Designing a minibinder against emfourin

The target is emfourin, a protealysin inhibitor from Microbacterium agarici, and the binder is a 73-residue miniprotein. Every structure here is a computer model, and every binding outcome is a prediction drawn from those models, not a measurement.

Target sequence: MTPEHSVPLEQDSSPRSIVVERSGGVAGVRRSWRAELDERPEGARLRTLIETVDWARGLRVGEAGADGFRYRIRCLTSSQTCVLEAQLAESELTTTWRELIERVRESDSA

Starting design: SEEEIRRVARLAAYLAYRIMKRQGSKDLQIRVSDGLDLEGFKGMTIDEPDFTADVSKDEDNYLDIKVRAKEPQ

Here is the predicted structure of the unmutated complex.
Amino acid sequence: MTPEHSVPLEQDSSPRSIVVERSGGVAGVRRSWRAELDERPEGARLRTLIETVDWARGLRVGEAGADGFRYRIRCLTSSQTCVLEAQLAESELTTTWRELIERVRESDSA
Amino acid sequence: SEEEIRRVARLAAYLAYRIMKRQGSKDLQIRVSDGLDLEGFKGMTIDEPDFTADVSKDEDNYLDIKVRAKEPQ
């Protein structure tokens, strides 16, 4: 049995799940979706999108649209450590961010 | 604890470095809100063979991690 601090970082740094939280809008309702990043084709597609989107853009929410939805996207490792986070207003979503969010929603609905 | 903060920051920095390589970027700044107790945290530097990262606490009590690739890549 190895001490916890000796676990290789490379093995634990890969995302295993992604969570999308949507909040705001007129009613202020908060909703979340979760997708697993497993070995199936959909998981691979999500991993590619995660590495394609611009995480630096998600460092802070812009001031676009007071009544719009806001998104918080987090990538978690197998140990449930959050290793990436973005917060984006609806108006700040690029095409690739929209695709990532949509696929996470679809994965959770499946 | 500072040891747990270092562990989380190293995980996040390593993943950021992988993203930098795929995107062809020389640096990447990310934020992490892993629910860590950051009281008293004054910052740290992570120095790995292929990258360095400067870690600080931002005004919203998130870890702010600025990763830079070492040359040559």

The starting design meets the target mainly through its first helix and first strand. Along the helix, Val8, Leu11, Ala12, Leu15 and Ile19 cover a surface that includes the target's Ser13, Pro15, Thr81, Val83 and Leu84. Binder Arg18 and Arg22 pair with target Glu51, and binder Gln23 hydrogen-bonds to the backbone from Glu51 to Val53. The strand runs past the target's Ala56, Leu59 and Leu84, and the following loop reaches its Arg72, Cys82 and Glu85. This design is the initial running best.

1. Problem: Leu11, in the binder's first helix, rests against target Ser13 and Thr81. What does L11F do? Solution: Computed binding goes down, and the running best stands. The candidate cannot be placed on the target reliably, so its contacts are uncertain. A rigid aromatic ring may be too bulky for the space leucine fills.

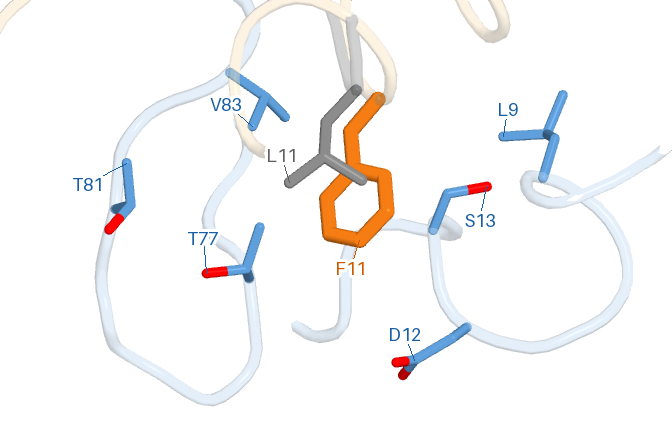
L11F with target residues including Ser13, Thr81 and Val83, showing the old side chain in gray, the new one in orange and the target's residues in blue. The close-ups each come from a single predicted structure, whose polar contacts are dashed; the text follows the consensus of the predictions, so the two can differ.

2. Problem: Arg31, on the binder's first strand, lies against target Leu59 and hydrogen-bonds to its backbone. How does R31I fare? Solution: The swap is predicted to be neutral and is not kept. Ile31 instead touches target Arg57 and Glu85. Binder Gln29 trades its Leu59 contact for a backbone hydrogen bond with Arg57, and binder Asp34 gains a salt bridge to target Arg74. Gains and losses appear to cancel.

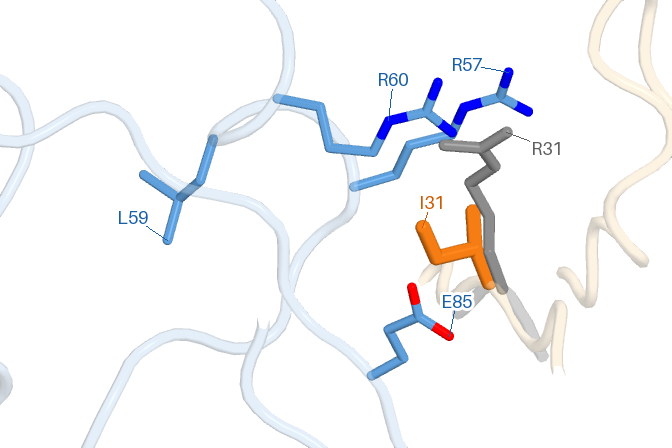
R31I with target Arg57, Leu59, Arg60 and Glu85.

3. Problem: The binder's helical Arg22 leans on target Glu51 and forms a salt bridge with it. What follows from R22K? Solution: Computed binding hardly moves, so arginine stays. Lysine preserves both interactions, although binder Arg31 loses its hydrogen bond to target Leu59. Either long, positive side chain seems to suit this glutamate.

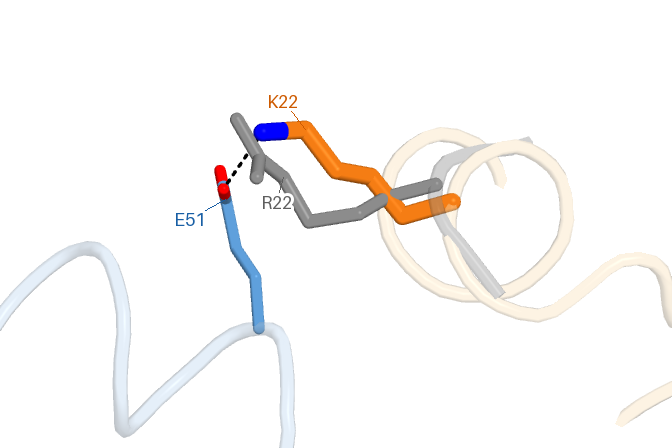
R22K with target Glu51.

4. Problem: Asp34, in the loop after the binder's first strand, touches target Cys82 and hydrogen-bonds to its backbone. What is the effect of D34G? Solution: The modelled interface is about as good as before, and the running best is unchanged. Glycine only grazes Cys82, which suggests that the aspartate's contacts there contribute little in this design.

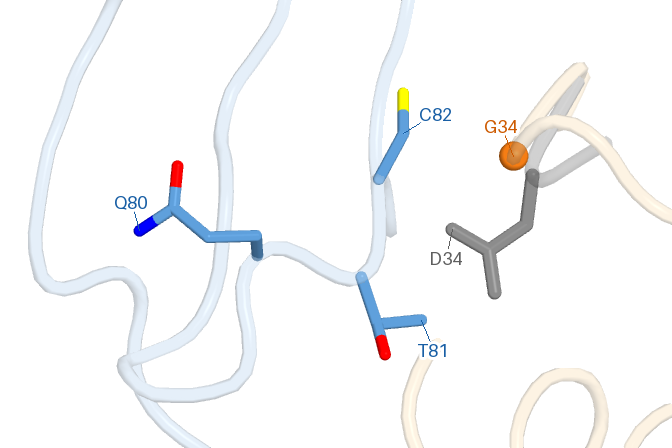
D34G with target Gln80, Thr81 and Cys82.

5. Problem: Binder Leu11 still sits against target Ser13 and Thr81. How does L11R compare? Solution: This candidate is a poorer predicted binder and is dropped. As with phenylalanine, no trustworthy binding arrangement emerges. Both replacements are larger than leucine, so limited room is a plausible shared cause, and arginine may also pay for burying a charge.

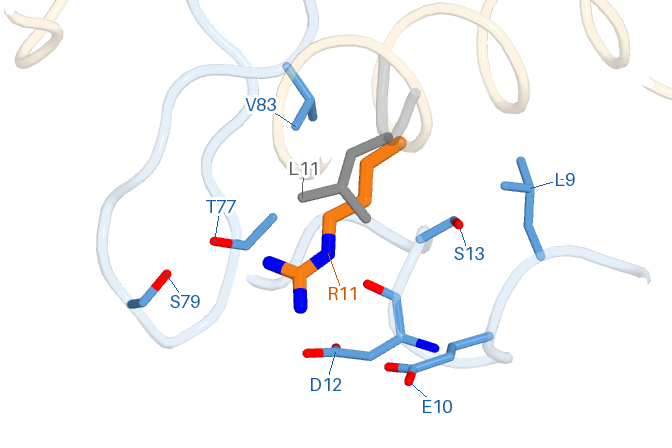
L11R with target residues including Glu10, Asp12, Ser13 and Val83.

6. Problem: D34K reverses the charge of the binder loop residue that contacts target Cys82. What happens? Solution: The modelled interface deteriorates, so Asp34 remains. Lysine finds no lasting partner, though binder Ile19 gains contact with target Trp55 and binder Arg31 forms a backbone hydrogen bond with target Glu85. Since glycine was tolerated, the likelier problem is the added positive charge near the target's Arg72 and Arg74.

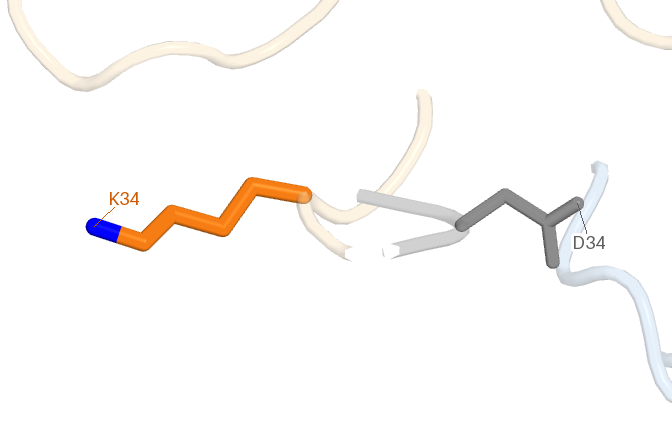
D34K, with the old binder laid onto the new pose and no target residue near enough to draw.

7. Problem: Binder Arg31 touches target Leu59 and bonds to its backbone. What does the acidic swap R31E do? Solution: It is predicted to be deleterious and is discarded. Glu31 only brushes target Arg60 and Glu85, and binder Gln29 loses contact with Leu59. Isoleucine also gave up the Leu59 contacts but made others, whereas glutamate gains little and may be repelled by Glu85.

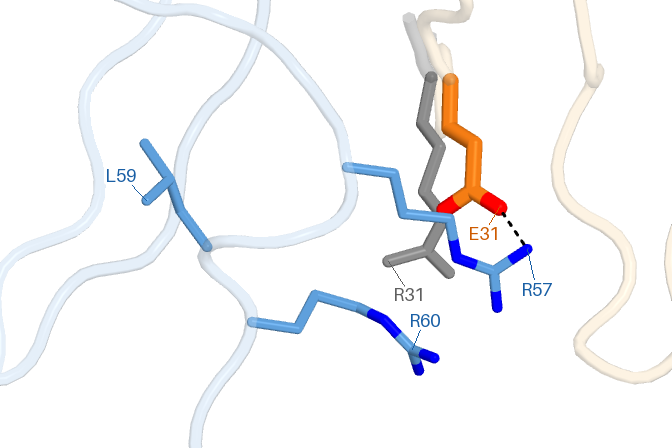
R31E with target Arg57, Leu59 and Arg60.

8. Problem: Glu2, at the start of the binder's first helix, has no persistent contact with the target. What comes of E2L? Solution: Computed binding stays roughly level, and the swap is left behind. Leucine is equally out of reach, which probably explains the indifference. Binder Ile19 loses its contact with target Glu51 at no evident cost.

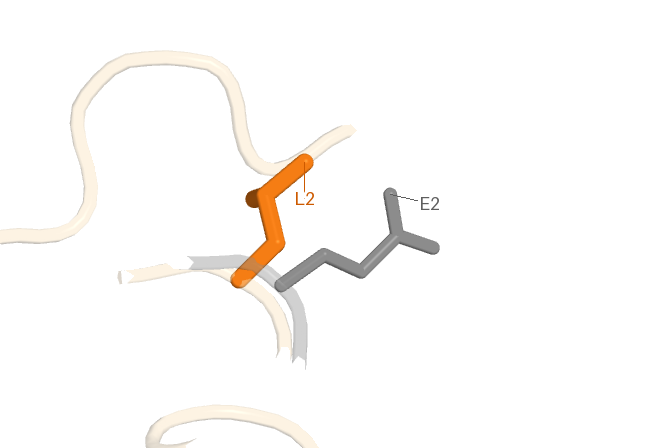
E2L, with no target residue close enough to be shown.

9. Problem: Val32, on the binder's first strand, makes only glancing contact with target Cys82 and Val83. How does V32I perform? Solution: Computed binding goes up sharply, and this candidate becomes the running best. Ile32 fits against both residues. Binder Ile19 and Leu28 also gain contact with target Trp55, and binder Asp34 forms a salt bridge with target Arg74. The extra carbon probably fills a hydrophobic gap while retaining the branched shape that suits a strand.

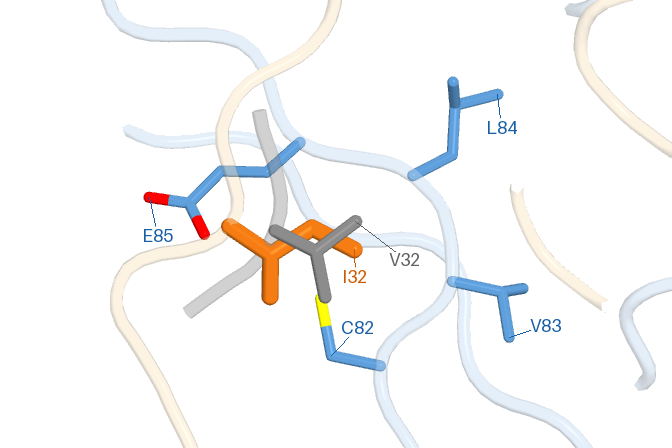
V32I with target Cys82, Val83, Leu84 and Glu85.

10. Problem: In the running best, now carrying V32I, the binder's helical Ala12 sits against target Val83. What does A12L do? Solution: The result is a much poorer predicted binder, so alanine stays. The model offers no dependable placement for this candidate. The helix likely approaches Val83 too closely to admit a leucine.

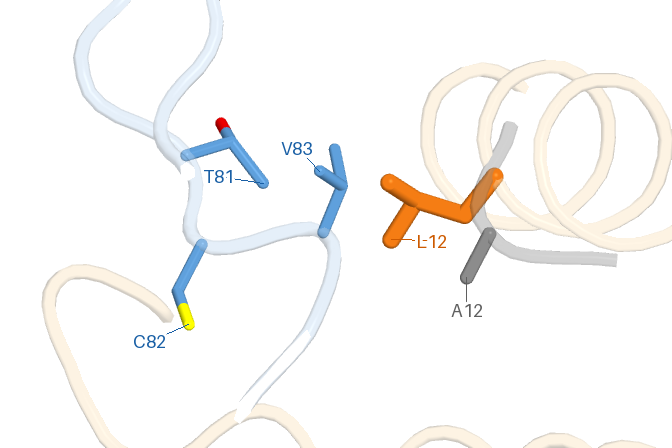
A12L with target Thr81, Cys82 and Val83.

11. Problem: Tyr17, in the binder's first helix, makes no consistent target contact. What is the outcome of Y17A? Solution: The swap is predicted to be beneficial, making V32I/Y17A the running best. Alanine does not engage the target either, so the contacts do not explain the gain. Its strong preference for helices may steady this part of the binder.

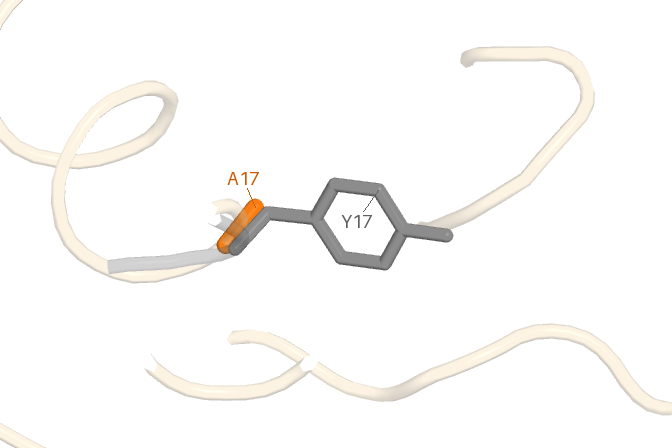
Y17A, with no target residue within drawing range.

12. Problem: Ala69, on the binder's fourth strand, also has no stable contact with the target. How does A69V fare? Solution: Computed binding goes down steeply, and the swap is rejected. Valine makes no target contact that would account for this. One possibility is that its extra bulk disturbs the binder's own fold.

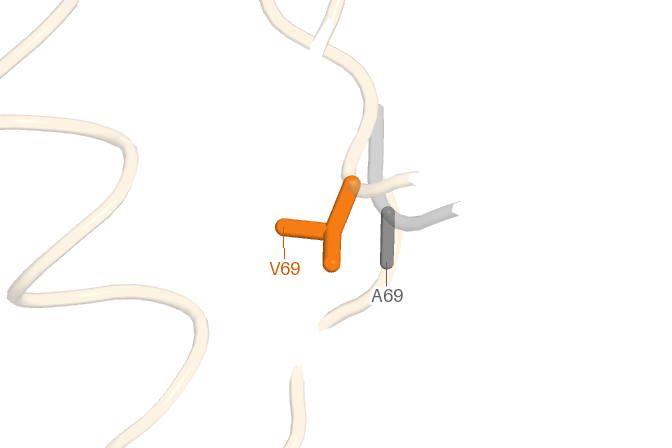
A69V, with no target residue near enough to appear.

13. Problem: In the running best, the binder's helical Arg18 forms a salt bridge with target Glu51. What follows from R18T? Solution: The modelled interface deteriorates badly, so Arg18 is retained. Thr18 has no sustained target contact, and a hydrogen bond gained between binder Tyr62 and target Gln87 does not compensate. Threonine probably lacks the reach and charge for Glu51, and it is also less suited to a helix.

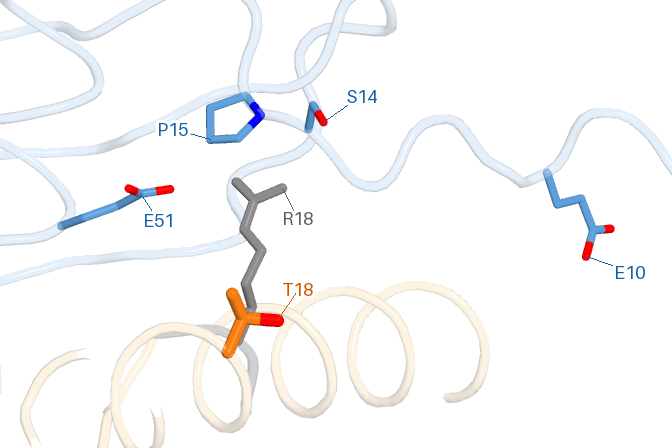
R18T with target Glu10, Ser14, Pro15 and Glu51.

14. Problem: Leu15, midway along the binder's first helix, nestles against target Pro15, Val83 and Leu84. What does L15N do? Solution: The modelled interface improves, and V32I/Y17A/L15N takes over as the running best. Asn15 gives up Pro15 but keeps contact with Val83 and Leu84 and hydrogen-bonds to the backbone of target Ser13. Its amide seems to suit a spot where a hydrophobic patch borders an available backbone group.

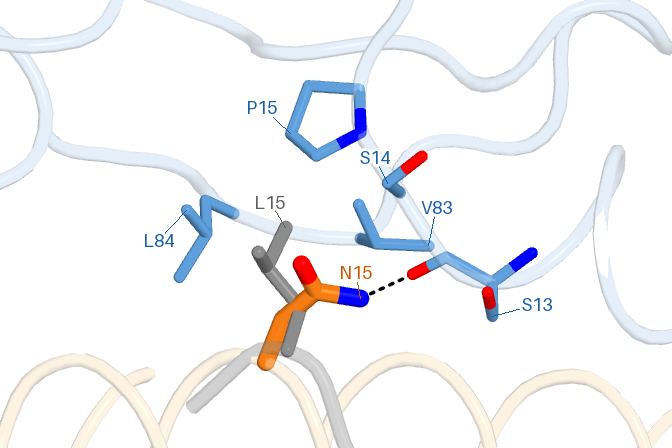
L15N with target Ser13, Ser14, Pro15, Val83 and Leu84.

15. Problem: Tyr62, on the binder's fourth strand, only skims target Gln87 in the running best. How does Y62R compare? Solution: The candidate is neither a better nor a poorer predicted binder to any clear degree, and tyrosine stays. Arg62 hydrogen-bonds to the backbone of target Leu59. Such a bond at the interface's edge may be worth little more than the bonds to water it replaces.

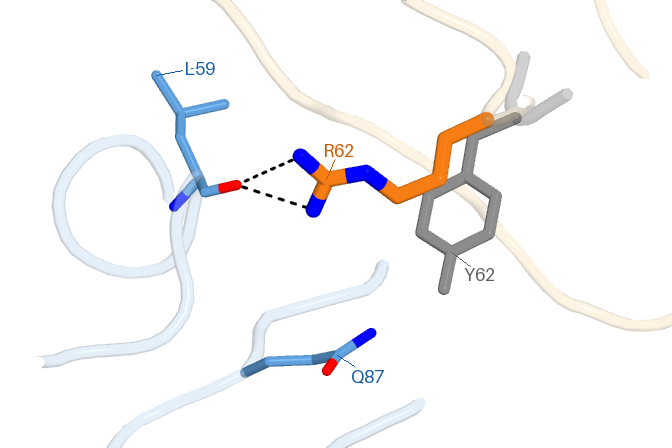
Y62R with target Leu59 and Gln87.

16. Problem: Binder Ile32 lies against target Cys82 and Val83. What is the effect of I32N? Solution: The swap is predicted to be strongly deleterious and is not adopted. Asn32 touches Cys82 and hydrogen-bonds to its backbone, but the Val83 contact disappears, as does a salt bridge between binder Asp34 and target Arg72. Together with the valine result, this suggests that hydrophobic filling matters more here than a hydrogen bond.

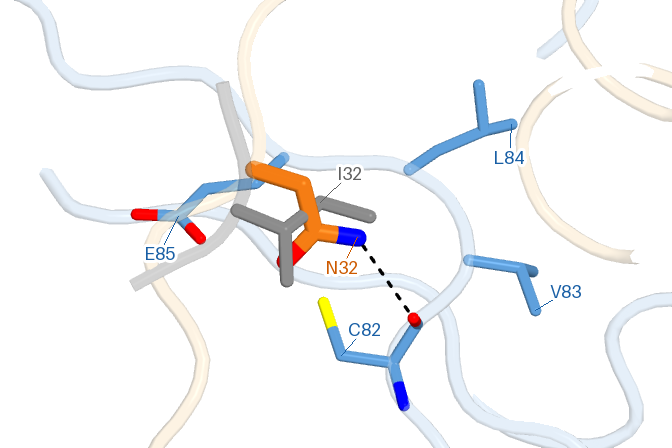
I32N with target Cys82, Val83, Leu84 and Glu85.

The best design overall is L15N/Y17A/V32I. It is a far better predicted binder than the starting design, and its interface is modelled with confidence.

Final design: SEEEIRRVARLAAYNAARIMKRQGSKDLQIRISDGLDLEGFKGMTIDEPDFTADVSKDEDNYLDIKVRAKEPQ

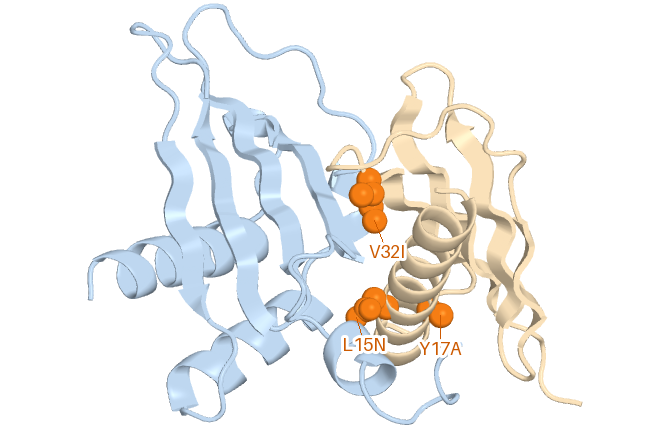
The whole final complex, with the target in pale blue, the binder in pale orange and the side chains that differ from the start as orange spheres.

Against emfourin, the predictions favor a close fit over the target's Cys82, Val83 and Leu84. On the binder, that means hydrophobic isoleucine at 32, small alanine at 12, and asparagine at 15, which can also bond to the backbone of target Ser13. Binder Leu11 suits the adjoining surface, while Ile19 and Ile30 cover Leu84. The predictions also favor long, positive side chains facing target Glu51: arginine at 18, and arginine or lysine at 22. Binder Asp34 pairs with target Arg72 and Arg74 in the final model, though glycine was tolerated there earlier. Away from the interface, alanine is preferred at 17 and 69.

The swaps that the predictions disfavor are bulkier residues at binder positions 11, 12 and 69, a short, uncharged residue at 18, a negative charge at 31, a polar residue at 32 and a positive charge at 34.